Biochemist: A single tryptophan lies among the phenylalanines and tyrosines of this site on a bacterial peptidyl-prolyl cis-trans isomerase.

The target is: MLKTITAAAVLLFASQAVAADLKIEDLEVGTGATATPGSTVTVDYTGWLEDGTKFDSSLDRNDPFTFQLGAGRVIKGWDQGIEGMKEGGVRKLTIPPEMAYGNRAVGGGLIPANSTLIFEVELHDVDK

The starting minibinder is: METIEFGDYSIEVEVDEDNKVELDYYENGEFIGGLPRNIVRVEDGEIVYSEAHVFILPFPFDDFEELVERKREELLEILKRRLR

Modelled complex:
Amino acid sequence: MLKTITAAAVLLFASQAVAADLKIEDLEVGTGATATPGSTVTVDYTGWLEDGTKFDSSLDRNDPFTFQLGAGRVIKGWDQGIEGMKEGGVRKLTIPPEMAYGNRAVGGGLIPANSTLIFEVELHDVDK
Amino acid sequence: METIEFGDYSIEVEVDEDNKVELDYYENGEFIGGLPRNIVRVEDGEIVYSEAHVFILPFPFDDFEELVERKREELLEILKRRLR
């Protein structure tokens, strides 16, 4: 009548944090220099919520964005999702909240708490 | 690199070789993110913030701005010495 479940329970108690996955889709593969951590990159982007609401676009301002990749200057989903792009490339990034703003609302709630963010990013220049 | 400390926070201030400002933020000694080049500038002796590109910064921009404003004079003094 004694049931032994301790071995399975120990394995079930092993901490395995399953992070939500960053989804990376190459819409266009570039032919120029490759973006690597430490590179200064210049991009255009458009960002949407999962329901299709656009919250920002550099294209609407005609104002490409330049930053150092892999240096914590942008949300984690960008630092990871832009790595490996080549100049001229376009990626669609689907970024879980954990790699964006988590449980924080931003812009007076324009980006609600716990939002998955969708970006299209076009890489114009890599300056290493 | 100069550091501004206030309570549990600190800001490391760098001016790069292109005369651009970068700010790195720490909470209890742990890096929590930084502002990319050209978000913070000095114009006519005053600190100016860009409002472009604020929805991709490593955490909500209002939090960065609030931290800077607590130490505005100290930051401005550093930047006046470092910017060419």
């Amino acid at each position: 009548m004694l049931k032994t479940i301790t071995a399975a329970a120990v394995l079930l108690f092993a901490s395995q944090a399953v992070a939500a996955d960053l989804k990376i889709e190459d819409l266009e593969v570039g032919t120029g220099a490759t973006a690597t951590p430490g590179s200064t990159v210049t991009v255009d982007y458009t960002g949407w919520l999962e329901d299709g609401t656009k919250f920002d676009s550099s294209l609407d301002r005609n104002d490409p964005f330049t930053f150092q990749l892999g240096a914590g200057r942008v949300i984690k989903g960008w630092d990871q999702g832009i790595e490996g792009m080549k100049e001229g490339g376009v990626r669609k990034l689907t970024i879980p909240p954990e790699m964006a703003y988590g449980n924080r609302a931003v812009g007076g709630g324009l980006i609600p708490a716990n939002s998955t963010l969708i970006f299209e990013v076009e890489l114009h220049d890599v300056d290493k | 690199m100069e550091t501004i400390e206030f309570g549990d926070y600190s800001i490391e201030v760098e001016v790069d070789e292109d005369n651009k400002v970068e700010l790195d933020y720490y909470e209890n000694g742990e890096f929590i993110g930084g502002l990319p080049r050209n978000i913070v500038r000095v114009e006519d002796g005053e600190i100016v913030y860009s409002e472009a590109h604020v929805f991709i910064l490593p955490f909500p921009f209002d939090d960065f701005e609030e931290l800077v404003e607590r130490k505005r004079e100290e930051l401005l003094e550093i930047l006046k010495r470092r910017l060419r």

How do they meet?

Structural biologist: All structures and outcomes here are computed predictions, untested by experiment. A binder loop lies across the site, with I56 against that tryptophan, target W78, while acidic binder residues pair with target R73 and R104. Each step is compared with the reference, meaning the best design so far.

Biochemist: What does F55V do in that binder loop?

Structural biologist: It ranks lower than the starting design. Binder F55 rests against target F55, D56, V106, G107, L110 and I111. Valine keeps the backbone hydrogen bond to target Y101 but no longer reaches V106, G107 or L110, so it probably covers too little of this largely nonpolar patch.

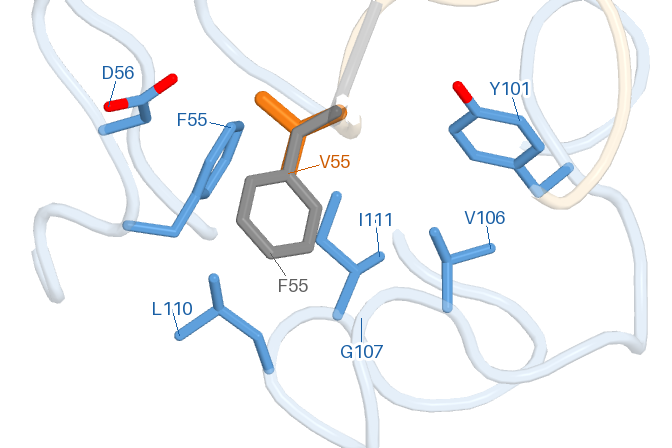
Binder F55V, with the old side chain gray, the new one orange, and target F55, D56, Y101, V106, G107, L110 and I111 blue. Dashes in these pictures mark polar contacts in a single prediction; the text goes by what most predictions agree on, which may be fewer bonds.

Biochemist: What about two loop edits together, P36D and P58Y?

Structural biologist: They give a far poorer predicted binder. In the reference, binder P36 touches target F65 and R73, and binder P58 lies against target G72, R73 and V74. The variant cannot be placed reliably. Losing two rigid prolines may loosen the loops, but neither edit can be blamed separately.

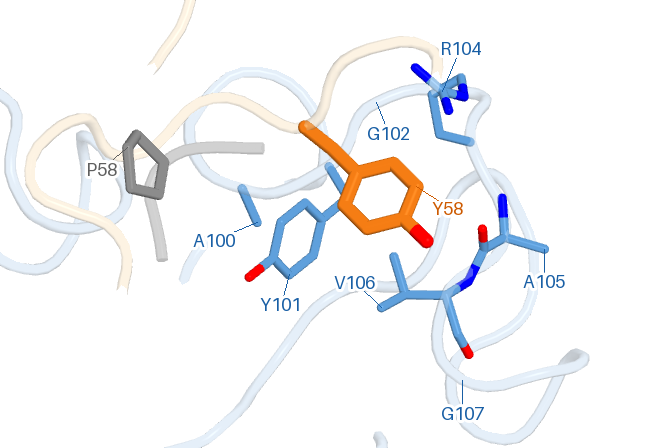
P58Y, with the variant overlaid on the reference pose, near target Y101, R104 and V106.

Biochemist: And D24A, in the third strand, with P58G?

Structural biologist: That pair is expected to reduce affinity. It removes the carboxylate that pairs with target R73 and the ring that meets target G72 through V74, and the resulting pose is uncertain. The lost charge, glycine's flexibility or both could be responsible.

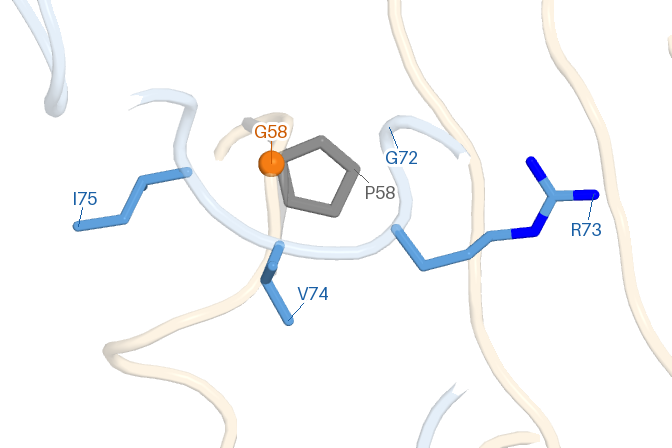
P58G beside target G72, R73, V74 and I75.

Biochemist: How does the loop edit P60Y fare?

Structural biologist: It ranks lower. Binder P60 nestles against target Y101, R104 and V106. Tyrosine is bulkier and restrains the backbone less, either of which might spoil the fit, though the model offers no dependable placement for it.

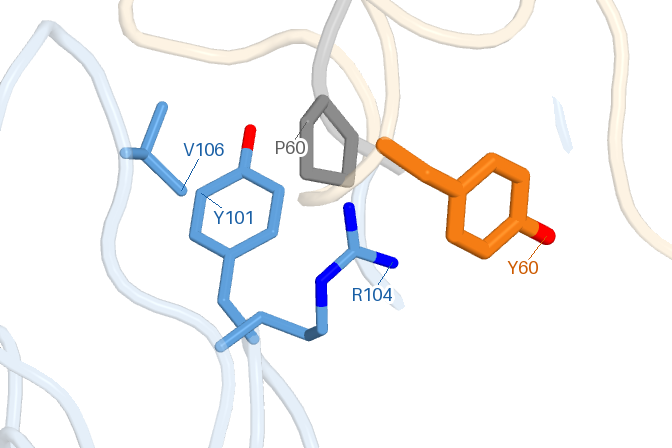
P60Y, superimposed on the reference pose, with target Y101, R104 and V106.

Biochemist: Suppose the binder takes a larger ring, with F55W?

Structural biologist: By the model, it is less likely to bind. Tryptophan keeps phenylalanine's contacts, but neighboring binder I56 loses its backbone hydrogen bond to target Y101 and picks up contact with target Y45. The extra bulk may shift the loop. Together with valine, this suggests a space sized for phenylalanine.

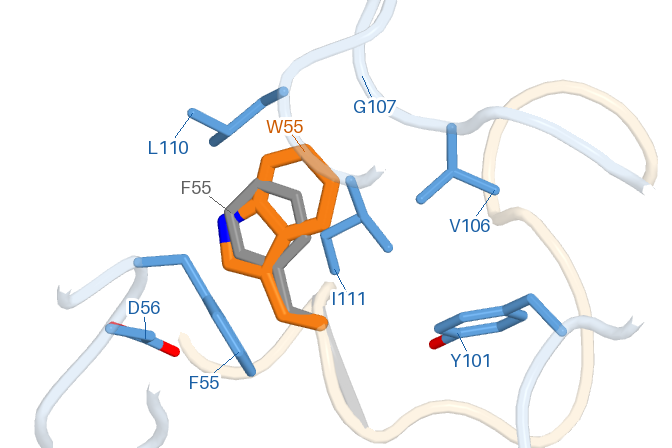
Binder F55W among target F55, D56, Y101, V106, G107, L110 and I111.

Biochemist: What happens with D62E and E65L in the binder's first helix?

Structural biologist: The pair ranks higher and becomes the reference. Neither original residue has a stable target contact. Binder E62, a methylene longer than aspartate, now hydrogen-bonds to the backbone of target G107, while L65 still has no steady partner. The new bond may help, as may leucine's suitability for a helix, but this step doesn't separate them.

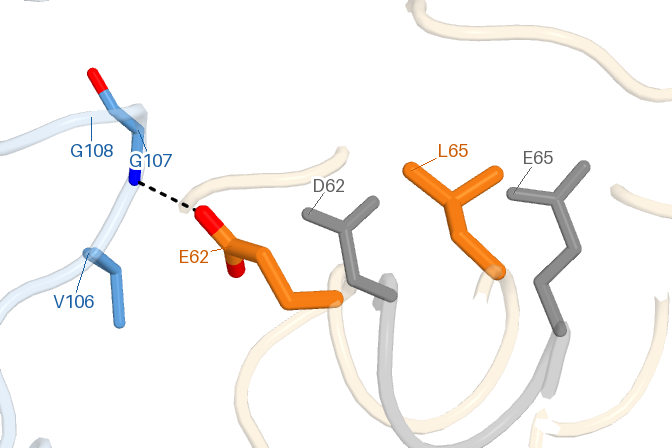
D62E and E65L, shown with target V106, G107 and G108.

Biochemist: How does F55V behave on this new reference?

Structural biologist: It is again a poorer predicted binder. Contacts with target V106, G107 and L110 disappear at that position, and binder H53 loses its hydrogen bond to the backbone of target D63. New hydrogen bonds, from binder V54's backbone to target Y101 and from binder E62 to target G108's backbone, apparently don't compensate.

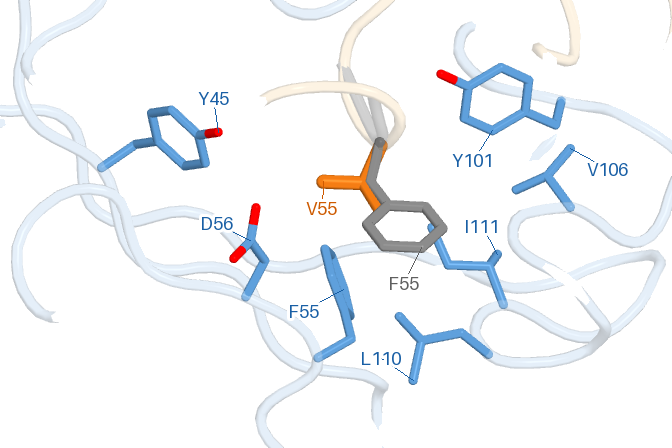
Binder F55V with target Y45, F55, D56, Y101, V106, L110 and I111.

Biochemist: What about L35E, in the fourth strand?

Structural biologist: It ranks far lower. Both leucine and glutamate only graze target R73, so the contacts don't explain the drop. Perhaps a charge here disrupts the binder's own packing.

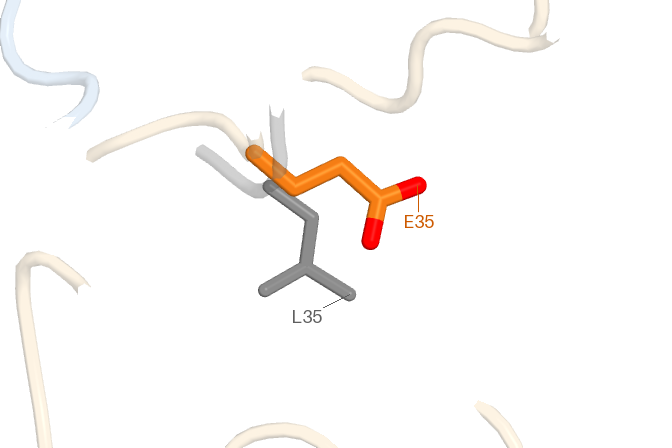
L35E on the binder, with no target residue near enough to draw.

Biochemist: And H53R, back in the loop?

Structural biologist: That is expected to reduce affinity sharply. Binder H53 hydrogen-bonds to target Y45, R61 and D63, including D63's backbone, and sits against Y45, D63 and F65. Arginine keeps the F65 contact, forms a salt bridge with target D63 and bonds to target P64's backbone. However, it gives up histidine's network and brings positive charge close to target R61, which probably outweighs those gains.

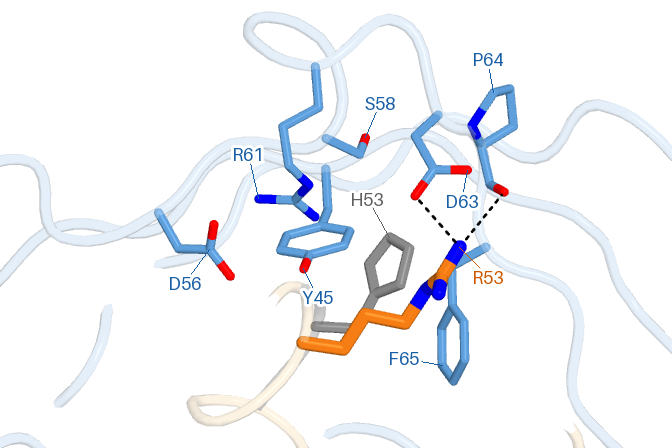
H53R amid target Y45, R61, D63, P64 and F65.

Biochemist: How does L35V compare with the reference?

Structural biologist: It is a poorer predicted binder. Valine, like leucine, hardly meets target R73, and binder E62 gains a hydrogen bond to target G108's backbone. Neither accounts for the loss. A smaller side chain may support the binder's fold less well.

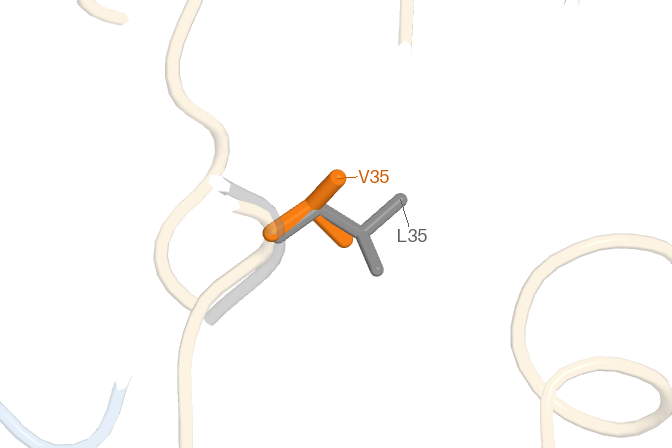
L35V, with no target residue within drawing distance.

Biochemist: What does the loop edit L57F do?

Structural biologist: It ranks about the same, so the reference keeps leucine. Either residue hydrogen-bonds to target Y101 through its backbone, and the variant adds a similar bond from binder V54. A contact made by the main chain plausibly leaves some freedom in the side chain.

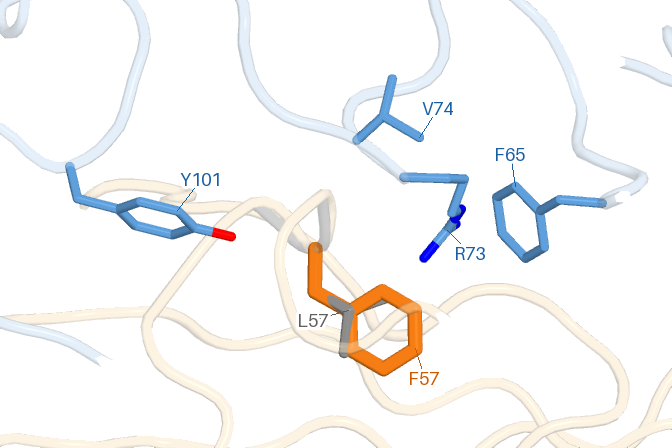
L57F near target F65, R73, V74 and Y101.

Biochemist: And next door, I56N?

Structural biologist: The model makes it far less likely to bind. Binder I56 presses against target F65, W78 and F119, while its backbone hydrogen-bonds to target Y101 and the backbone of I75. With asparagine, no trustworthy pose emerges. An amide probably pays heavily to leave water for this aromatic pocket.

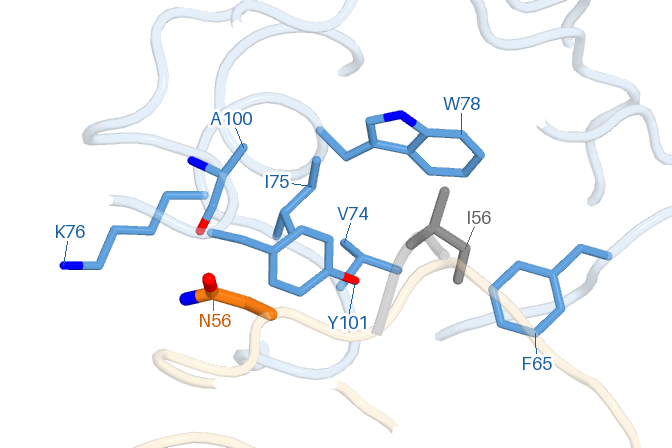
I56N, overlaid on the reference pose, with target F65, I75, W78 and Y101.

Biochemist: What if the fourth strand takes an aromatic residue, with L35Y?

Structural biologist: The ranking is essentially unchanged, and the reference stays. Tyrosine also just brushes target R73. Elsewhere, binder E22 gains contact with target R73, binder N38 meets target F65, and binder V54's backbone bonds to target Y101. Taken with glutamate and valine, this suggests that position 35 needs a large, mostly nonpolar side chain, perhaps for the fold.

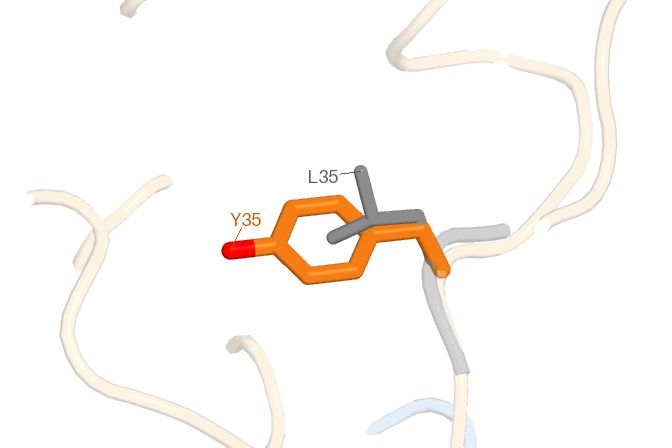
L35Y, with no target residue close enough to appear.

Biochemist: How about N38I, in the loop after that strand?

Structural biologist: It ranks lower. Neither side chain holds a consistent target contact. Binder G34 loses its backbone hydrogen bond to target G72, while binder E62 gains a bond to target G108's backbone. The branched residue might alter the loop's shape, but the cause is unclear.

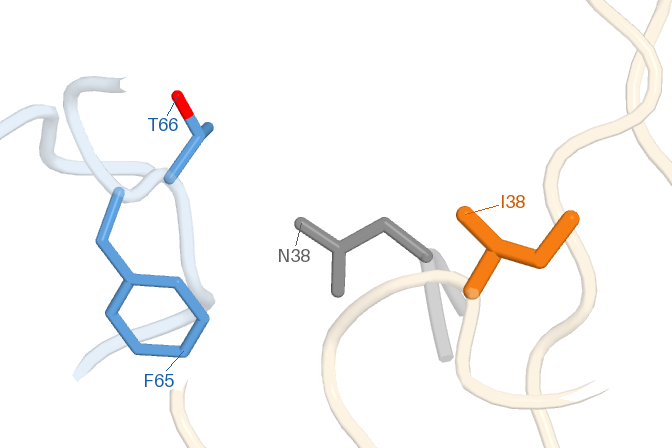
N38I near target F65 and T66.

Biochemist: What comes of F59K, in the main binding loop?

Structural biologist: It is a better predicted binder and is carried forward. Both residues merely skim target Y101. Binder F31 now leans on target R73, and the backbone bond between binder G34 and target G72 is lost here too, so that bond appears dispensable. Lysine may suit a position open to water better than phenylalanine does, though the contacts don't establish that.

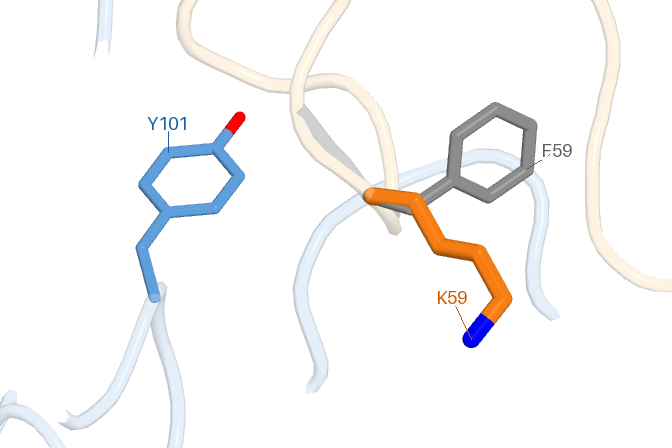
F59K beside target Y101.

Biochemist: And Y25F, in the third strand?

Structural biologist: That edit is expected to enhance affinity, and it joins the reference. Neither ring engages the target steadily, and binder E22 loses its salt bridge to target R73, so the contacts leave the gain unexplained. Removing the hydroxyl might improve packing within the binder.

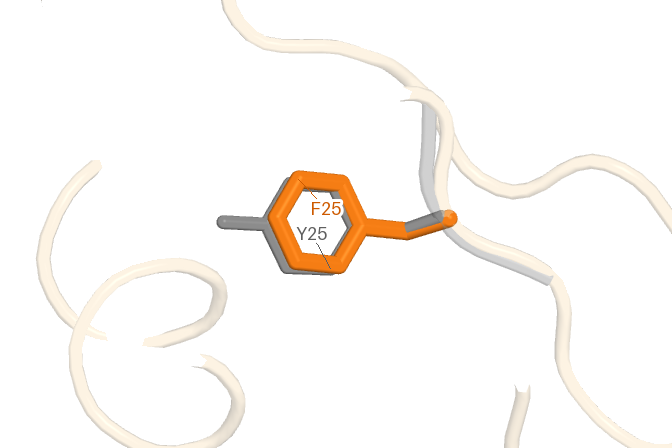
Y25F, with no target residue near enough to show.

Biochemist: Which design comes out best overall?

Structural biologist: The one carrying D62E, E65L, F59K and Y25F. It ranks far higher than the start, and its interface is predicted with confidence.

Its sequence is: METIEFGDYSIEVEVDEDNKVELDFYENGEFIGGLPRNIVRVEDGEIVYSEAHVFILPKPFEDFLELVERKREELLEILKRRLR

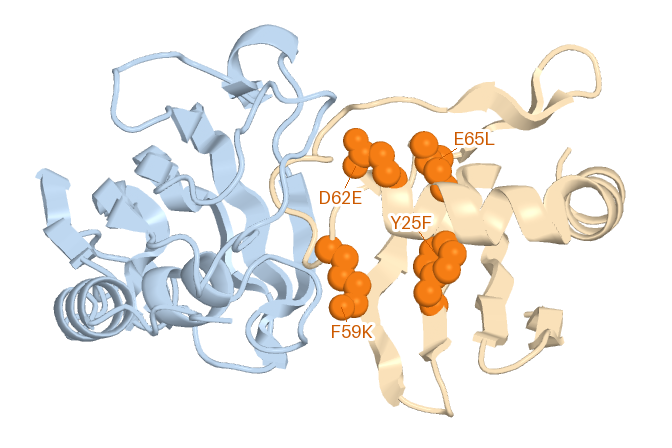
The whole final complex, with the target pale blue, the binder pale orange, and the side chains changed by Y25F, F59K, D62E and E65L as orange spheres.

Biochemist: So what does this target want from a binder?

Structural biologist: The predictions favor a loop with three closely fitted side chains: histidine at 53 to hydrogen-bond with target Y45, R61 and D63, phenylalanine at 55 to reach target V106 and L110, and nonpolar isoleucine at 56 against target F65, W78 and F119. The loop's backbone bonds to target I75 and Y101. Compact prolines at binder 36, 58 and 60 add packing, although only P60 is tested alone. Around them, binder D24 and D63 pair with target R73 and R104 respectively, binder F31 also meets R73, and binder E62 reaches target G107's backbone.

On the binder, the predictions argue against arginine at 53, valine or tryptophan at 55, a polar amide at 56, isoleucine at 38, and an acidic or small residue at 35. They favor keeping the central contacts and prolines intact and editing positions that start with little target contact, as with phenylalanine at 25, lysine at 59, and the pairing of E62 with L65.